Designing an antibody Fv against a Pseudonocardiaceae helix-turn-helix protein

Our target is a helix-turn-helix protein from Pseudonocardiaceae: MTVRLRVHVFDRMARAAGFRSDFQVAAAMGVNRSTVKRVKDGKLRPGPAFIGGALTALAPKKFEELFQVVDQERTE

We start from this Fv: VH: QVQLQQSGGGLVQPGGSMKIFCAASGFTKRIPFMDWVRQSPEKGLEWVAEIFSFPDRTETYYAESVKGRFTITRDDSKSRMSLQMNSLRAEDTGIYYCSGILAEEDYWGQGTTVTVSS VL: DIQLTQTPLSLPVSLGDQASISCRSSQSLKESDDTYNLHWYLQKPGQSPKLLIYKATNLASGVPDRFSGSGSGTDFTLKISSVEAEDLGVYFCSQDQERITFGGGTKLEIK

Structure prediction before any mutation:
């Protein structure tokens, strides 16, 4: 089991929350800007700090709005 | 009415100090990032400072030209941001705007003039 | 810092003309989702800047569709299909990919 970021939802919610850029959203999440960029580019899996920061800063109605839970054994 | 309302400003001698203010009124939610941007004929629009504030954390950022001389602060209980400007120089002269975005809308204050002259 | 270079500095037009203003960035403004952190503002005399176009191509609320934005990477263009009197003023591009910076401005004026 792993999670993937729904990048288009993340970007839409960041703009709605008043964050103009990856720099601002990373500051609000308490993570490095490079972490946000690497996760959005698919070069890094979202870790606990990223997930917790995103849920706190963007406050989705539910986890699955921002993240997709995937079963690596059954998912292509 | 939803607006950013500025106050303060005026004439000050070089080396002096001044504080300017930006009050948010009519907003249903906090603006998470607020900025000061100044404008002069010589340099155009120039970013000055930014403040980010969540309940448990505040972060501030400054342009190199003002670092160590200017202090941005925010009082969420009064929905007000301020910029304390110390050791003022002639090149700090300009119109100062506060700005922020919320719900994809871009908000700017009306501008306040700071004149640093002997 | 990311530098933005606008051309021309002054653009004299007749009403009804098409106008085109360029903004060039010292670094790519591309996001991973193929959007661009480049915005356009109009400032009329005695007023604060007003957002016209965000993310290179999106019209801000209440902006007429005679305005359009295009470009990618480092090169961006604002176009006005038919200039009206209320369009006169100074146009600025801005980027917020890093610390906010602004172009030097382009004055749109009647020849």
């Amino acid at each position: 089991m792993t999670v993937r970021l729904r990048v288009h939802v993340f970007d839409r919610m960041a703009r709605a929350a008043g964050f103009r850029s990856d720099f601002q959203v990373a500051a609000a999440m308490g993570v490095n800007r490079s972490t946000v960029k690497r996760v959005k580019d698919g070069k890094l899996r979202p870790g606990p700090a990223f997930i917790g920061g995103a849920l706190t800063a963007l406050a989705p109605k539910k986890f699955e709005e921002l993240f997709q839970v995937v079963d690596q054994e059954r998912t292509e | 009415q939803v607006q950013l309302q500025q106050s303060g400003g005026g004439l000050v001698q070089p080396g002096g100090s001044m504080k300017i203010f930006c009050a948010a009124s009519g907003f249903t939610k906090r603006i998470p990032f607020m900025d000061w941007v100044r404008q002069s004929p010589e340099k155009g629009l120039e970013w000055v400072a930014e403040i980010f504030s969540f309940p448990d954390r505040t972060e501030t950022y400054y342009a190199e030209s003002v670092k160590g001389r200017f202090t941005i602060t925010r009082d969420d209980s009064k929905s007000r941001m301020s910029l304390q400007m110390n050791s003022l120089r002639a090149e700090d002269t300009g119109i100062y705007y506060c700005s922020g975005i919320l719900a994809e809308e871009d908000y700017w204050g009306q501008g306040t003039t700071v004149t640093v002259s002997s | 810092d990311i530098q933005l270079t606008q051309t021309p500095l002054s653009l004299p037009v007749s009403l009804g003309d098409q106008a085109s203003i360029s903004c060039r960035s010292s670094q790519s403004l591309k996001e991973s989702d193929d959007t661009y952190n480049l915005h356009w503002y109009l400032q009329k005399p005695g007023q604060s800047p007003k957002l016209l176009i965000y993310k290179a191509t999106n019209l801000a609320s209440g902006v007429p569709d005679r305005f359009s934005g295009s470009g990618s990477g480092t090169d961006f263009t604002l176009k006005i299909s038919s200039v009206e009197a209320e369009d006169l003023g100074v146009y600025f591009c801005s980027q917020d990919q890093e610390r906010i910076t602004f172009g030097g401005g382009t004055k749109l004026e009647i020849k």

Every structure and binding outcome here is a computed prediction, and nothing has been measured.

Step 1. If the binder undergoes H:Arg57Gly, its complex with the target is predicted to form less readily. (H: and L: mark the antibody's heavy and light chains, each numbered sequentially; unprefixed residues are the target's.) In the parent, our best design so far, this CDR-H2 arginine hydrogen-bonds to the backbone of Ala27 and Ala28. Glycine has no side chain to do that, and the variant finds no reliable binding position.

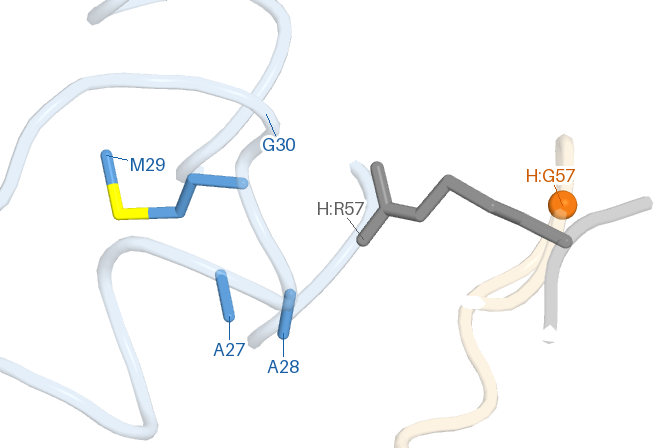
H:Arg57Gly near Ala27 and Ala28, with the old side chain in gray, the new residue in orange and the target's residues in blue. Only one of the repeated predictions is pictured each time, with dashes for its possible hydrogen bonds; the description keeps to bonds found in a majority of the models.

Step 2. H:Gly100Tyr is a predicted loss for binding. This CDR-H3 glycine only grazes Arg20, and with tyrosine the placement of the antibody becomes uncertain. Perhaps there is no room for a ring, or the loop needs glycine's flexibility.

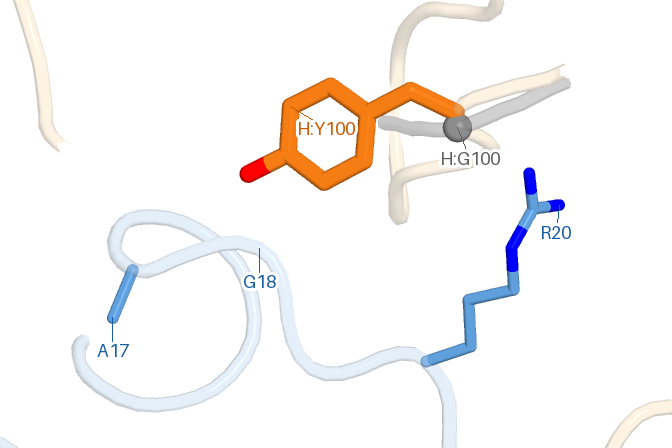
H:Gly100Tyr laid onto the parent's pose, with Ala17, Gly18 and Arg20.

Step 3. Engineered into the parent, the H:Arg57Ser mutation loosens predicted binding. Again we get no dependable model of the complex. Serine can donate a hydrogen bond, but it is probably too short to reach the backbone of Ala27 and Ala28 as arginine does.

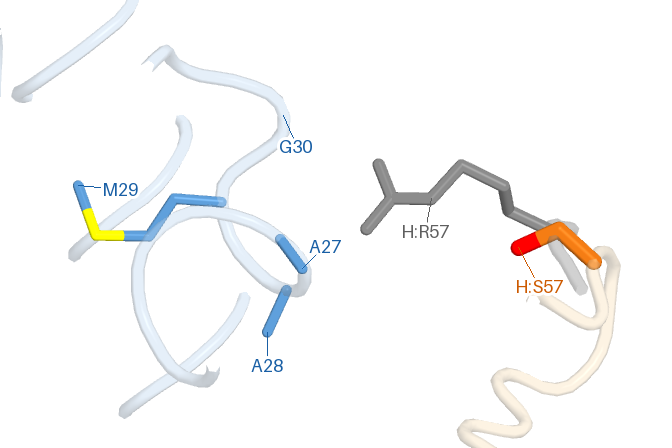
H:Arg57Ser beside target residues Ala27 to Gly30.

Step 4. For the L:Ser32Gln variant, we'd expect binding to be weaker than the parent's. The serine, in CDR-L1, just brushes Lys40 and Asp41, and the glutamine variant has no convincing pose. A longer side chain may crowd this edge, though such faint contacts tell us little.

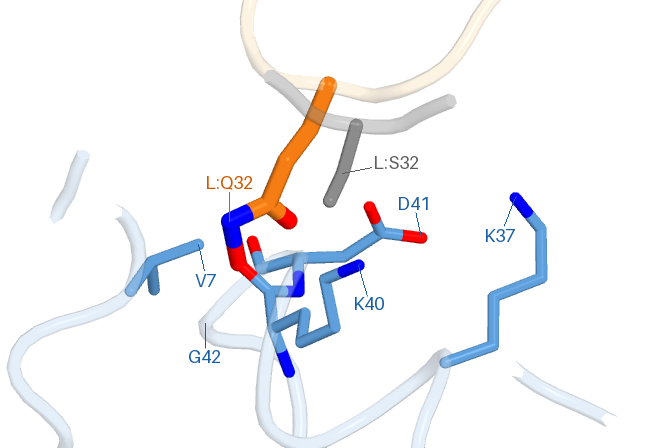
L:Ser32Gln with Lys37, Lys40 and Asp41 among the target residues nearby.

Step 5. With H:Phe52Leu, the complex is predicted to form less readily. The CDR-H2 phenylalanine rests against Ala28, whereas with leucine the binding position is unresolved. Both are hydrophobic, so the broad, flat face of the ring may be what suits this small alanine.

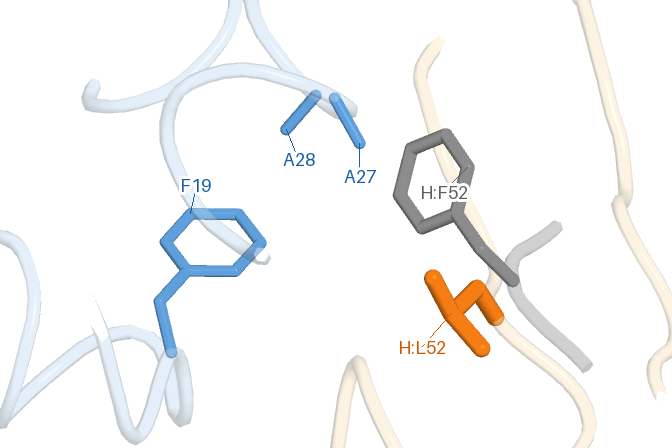
H:Phe52Leu near Phe19, Ala27 and Ala28.

Step 6. H:Arg57Asp is a computed loss for binding. No trustworthy pose emerges here either. Backbone carbonyls, arginine's likely partners at Ala27 and Ala28, need a hydrogen-bond donor, and aspartate offers a short, negatively charged acceptor.

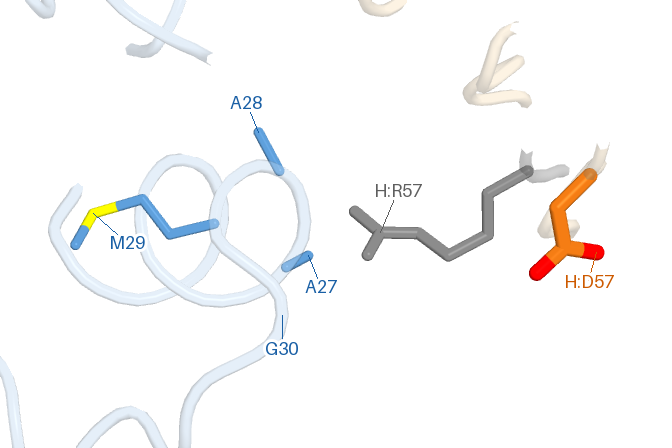
H:Arg57Asp alongside Ala27, Ala28, Met29 and Gly30.

Step 7. Introduced into the parent, H:Phe33Met loosens binding in the model. This CDR-H1 ring lies against Phe19 and Gln24, and with methionine we can no longer place the antibody with confidence. A flexible chain is probably a poor substitute for a rigid aromatic surface.

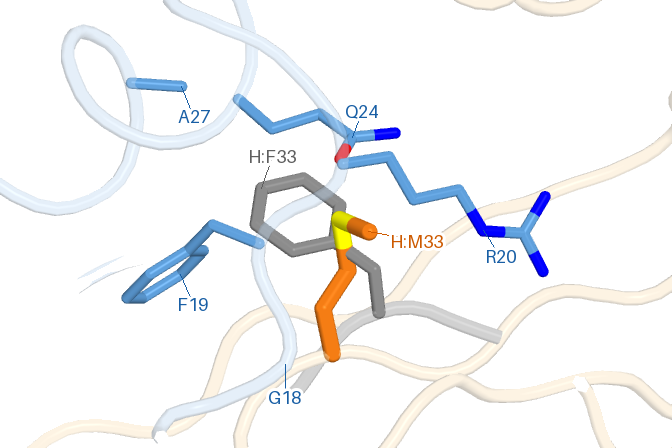
H:Phe33Met with Phe19, Gln24 and neighboring target residues.

Step 8. For the H:Ile101Tyr variant, we'd expect stronger binding than the parent's. Isoleucine, in CDR-H3, packs against Gly18 and Arg20; tyrosine keeps both and adds Phe19, plausibly because its ring covers more of this target loop. The light chain gains too: L:Glu31 forms a salt bridge with Arg33, and L:Ser32 hydrogen-bonds to Asp22 and Lys40. This variant becomes the parent.

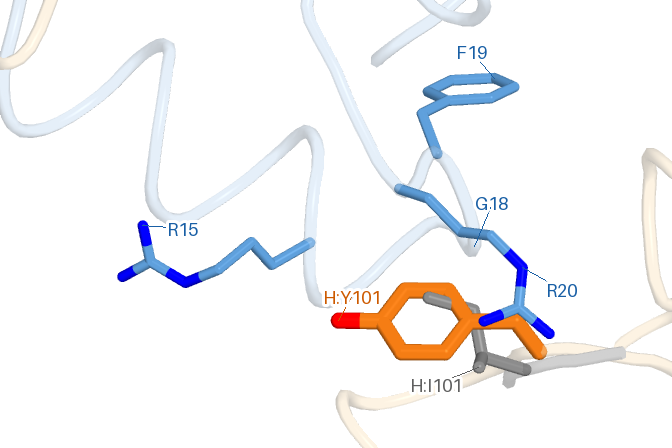
H:Ile101Tyr with Arg15, Gly18, Phe19 and Arg20.

Step 9. If the binder now undergoes H:Tyr101Arg, the complex should, by our prediction, form less readily. Arginine still touches Arg20, but gives up Gly18 and Phe19 and brings its own positive charge close to that of Arg20. Lost packing and repulsion probably both contribute, and we keep the tyrosine.

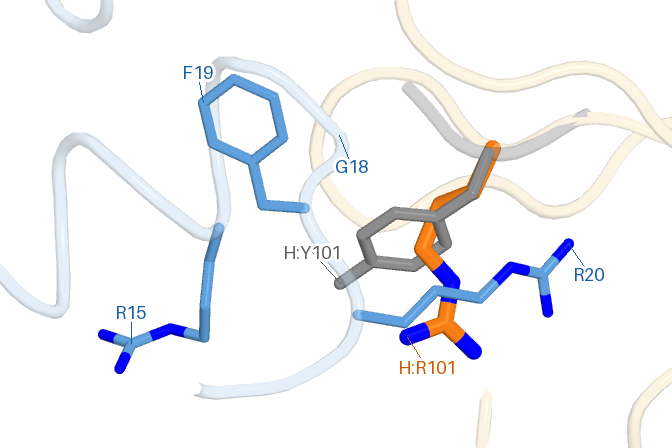
H:Tyr101Arg beside Arg15 and target residues Gly18 to Arg20.

Step 10. H:Phe54Val is predicted to be roughly binding-neutral. This CDR-H2 phenylalanine leans on Thr56 and Ala57, while valine makes no lasting contact with the target. So a visible contact can apparently contribute little. With nothing gained, the phenylalanine stays.

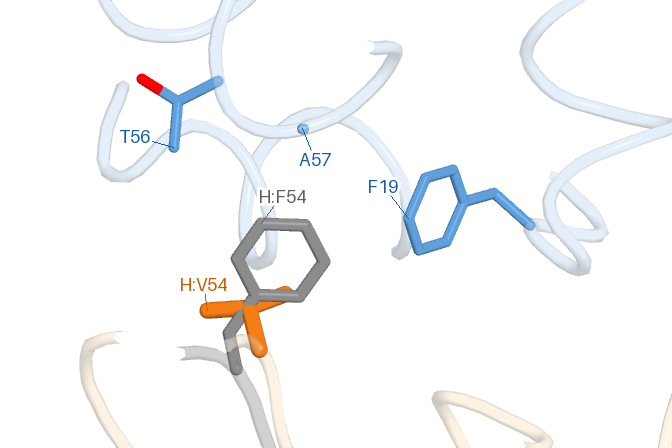
H:Phe54Val near Phe19, Thr56 and Ala57.

Step 11. Engineered into the parent, the L:Lys30Glu mutation tightens predicted binding. Neither side chain at this CDR-L1 position touches the target consistently. Elsewhere, L:Lys55 gains a hydrogen bond to the backbone of Arg20, while the light-chain salt bridge and hydrogen bonds from step 8 disappear. These contacts don't explain the result, although swapping a positive charge for a negative one may suit a target rich in arginine and lysine. We carry this mutation forward.

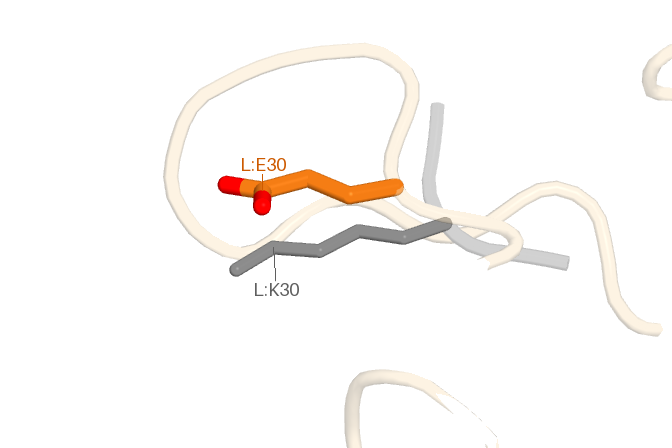
L:Lys30Glu, with no target residue close enough to be drawn.

Step 12. For H:Arg57Gly, made this time in our current parent, we'd expect weaker binding. The hydrogen bonds to Ala27 and Ala28 vanish, and glycine holds no steady contact in their place. A salt bridge appears between L:Asp96 and Arg20, but it seems not to compensate.

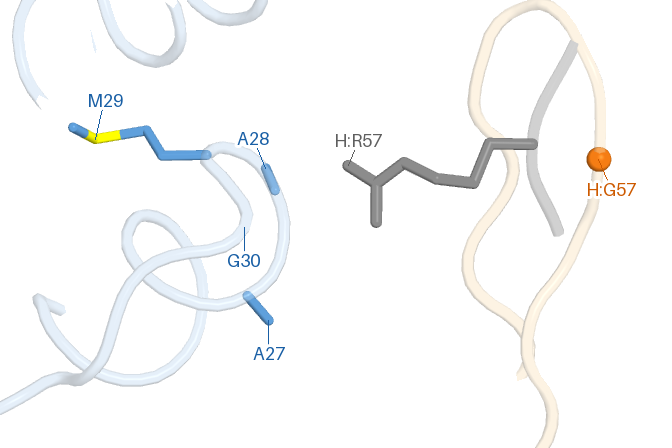
H:Arg57Gly in the current parent, with Ala27 to Gly30.

Step 13. With H:Ala103Tyr, the complex is predicted to form about as readily as before. Both residues at this CDR-H3 position make the same backbone-to-backbone hydrogen bond with Ala16. That bond needs no particular side chain, and the ring adds no contact, which probably explains the tie. We keep alanine.

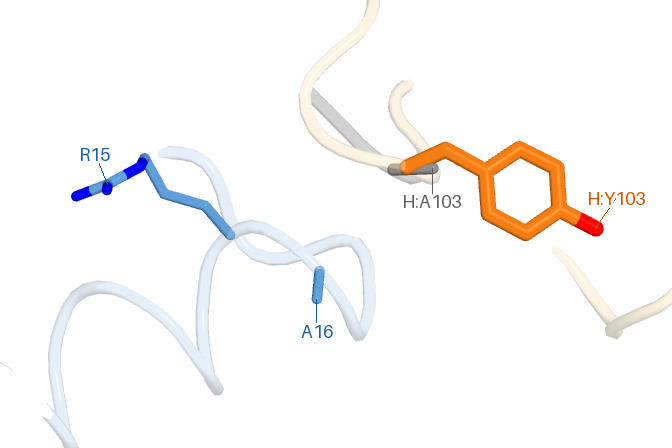
H:Ala103Tyr next to Arg15 and Ala16.

Step 14. H:Pro32Phe is a large predicted loss for binding. The CDR-H1 proline nestles against Gly18 and Phe19, and the phenylalanine variant settles into no credible pose. The bigger ring may not fit so near the target's backbone, and proline may also help hold its own loop in shape.

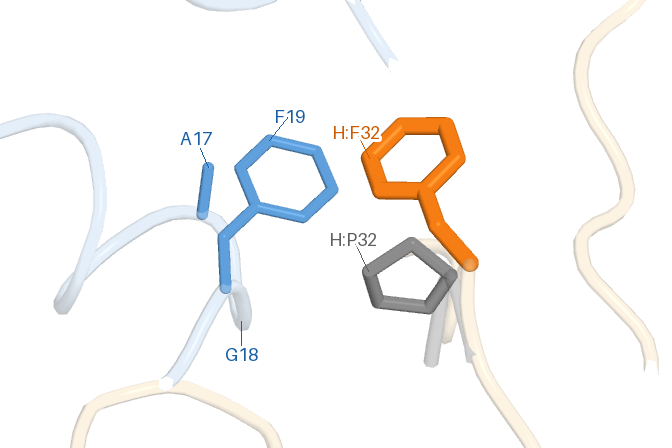
H:Pro32Phe with Ala17, Gly18 and Phe19.

Step 15. Placed in the parent, the H:Tyr101Thr mutation sharply loosens modelled binding. In this parent, tyrosine spans Arg15, Gly18, Phe19 and Arg20. Threonine retains only Arg20, to which it adds a hydrogen bond. L:Tyr54 now touches Arg15, but H:Glu104 loses its salt bridge to that residue. Taken with isoleucine and arginine, this suggests that position 101 needs broad, uncharged coverage more than an extra hydrogen bond.

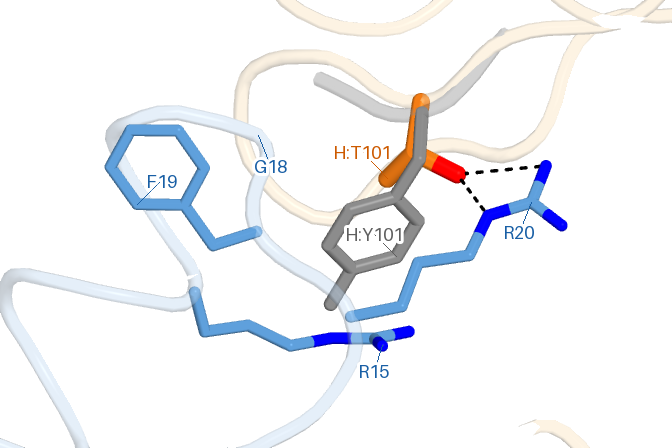
H:Tyr101Thr near Arg15, Gly18, Phe19 and Arg20.

Step 16. For the L:Gln97Leu variant, we'd expect binding to be stronger than the parent's. This CDR-L3 position keeps its backbone hydrogen bond to Arg33, and leucine also packs against that residue, plausibly along the nonpolar stem of its side chain. L:Asp96 gains packing against Ser21, while the hydrogen bonds from H:Ala103 to Ala16 and from L:Lys55 to Arg20 are lost. We keep the leucine.

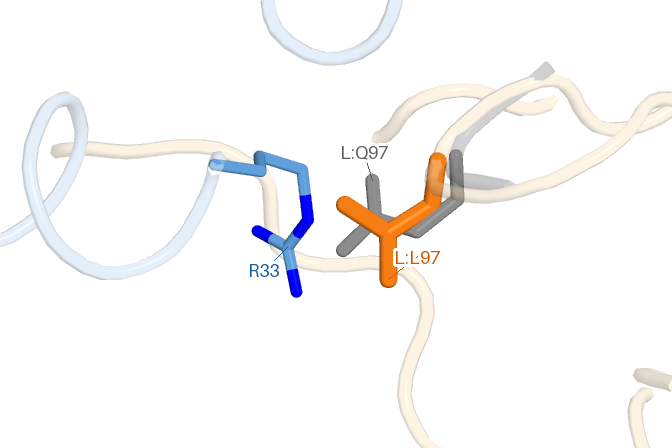
L:Gln97Leu beside Arg33.

Our best design is therefore H:Ile101Tyr/L:Lys30Glu/L:Gln97Leu. It is predicted to bind far better than the starting Fv, with moderate confidence in the modelled interface.

Here is its sequence: VH: QVQLQQSGGGLVQPGGSMKIFCAASGFTKRIPFMDWVRQSPEKGLEWVAEIFSFPDRTETYYAESVKGRFTITRDDSKSRMSLQMNSLRAEDTGIYYCSGYLAEEDYWGQGTTVTVSS VL: DIQLTQTPLSLPVSLGDQASISCRSSQSLEESDDTYNLHWYLQKPGQSPKLLIYKATNLASGVPDRFSGSGSGTDFTLKISSVEAEDLGVYFCSQDLERITFGGGTKLEIK

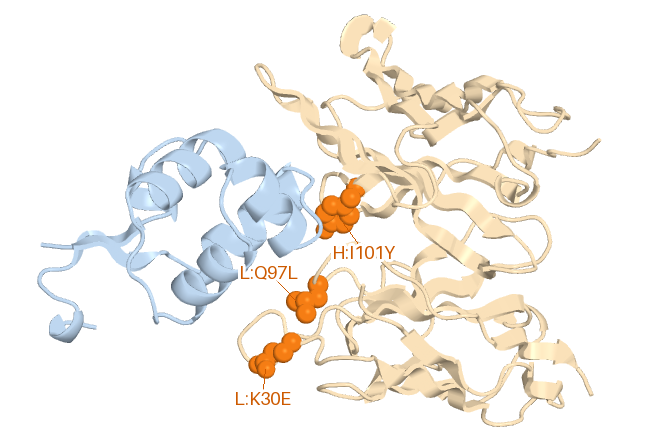
The whole final complex, with the target in pale blue, the binder in pale orange and the side chains that differ from the start as orange spheres.

So what does this target want? The predictions favor close packing over its Gly18 to Arg20 loop: a large, uncharged aromatic at H:101, compact proline at H:32, and phenylalanine at H:33, which also reaches Gln24. At Ala27 and Ala28, they favor the long hydrogen-bond donor H:Arg57, with the ring of H:Phe52 on Ala28. At Arg33 they favor hydrophobic leucine at L:97, and just outside the interface they prefer glutamate to lysine at L:30.

Other contacts support the final model, though we never mutate them. H:Asp106 and L:Glu98 form salt bridges with Arg20 and Arg33, respectively. H:Ser99 hydrogen-bonds to Arg20 and H:Glu50 to Gln24, while H:Glu104 packs against Arg15 and L:Arg99 against Phe23.

The predictions argue against a small or positively charged residue at H:101, shortening H:Arg57, giving up the rings at H:33 and H:52, and adding bulk at H:32, H:100 or L:32. They leave more freedom at H:54 and H:103, where the mutations tried make little difference.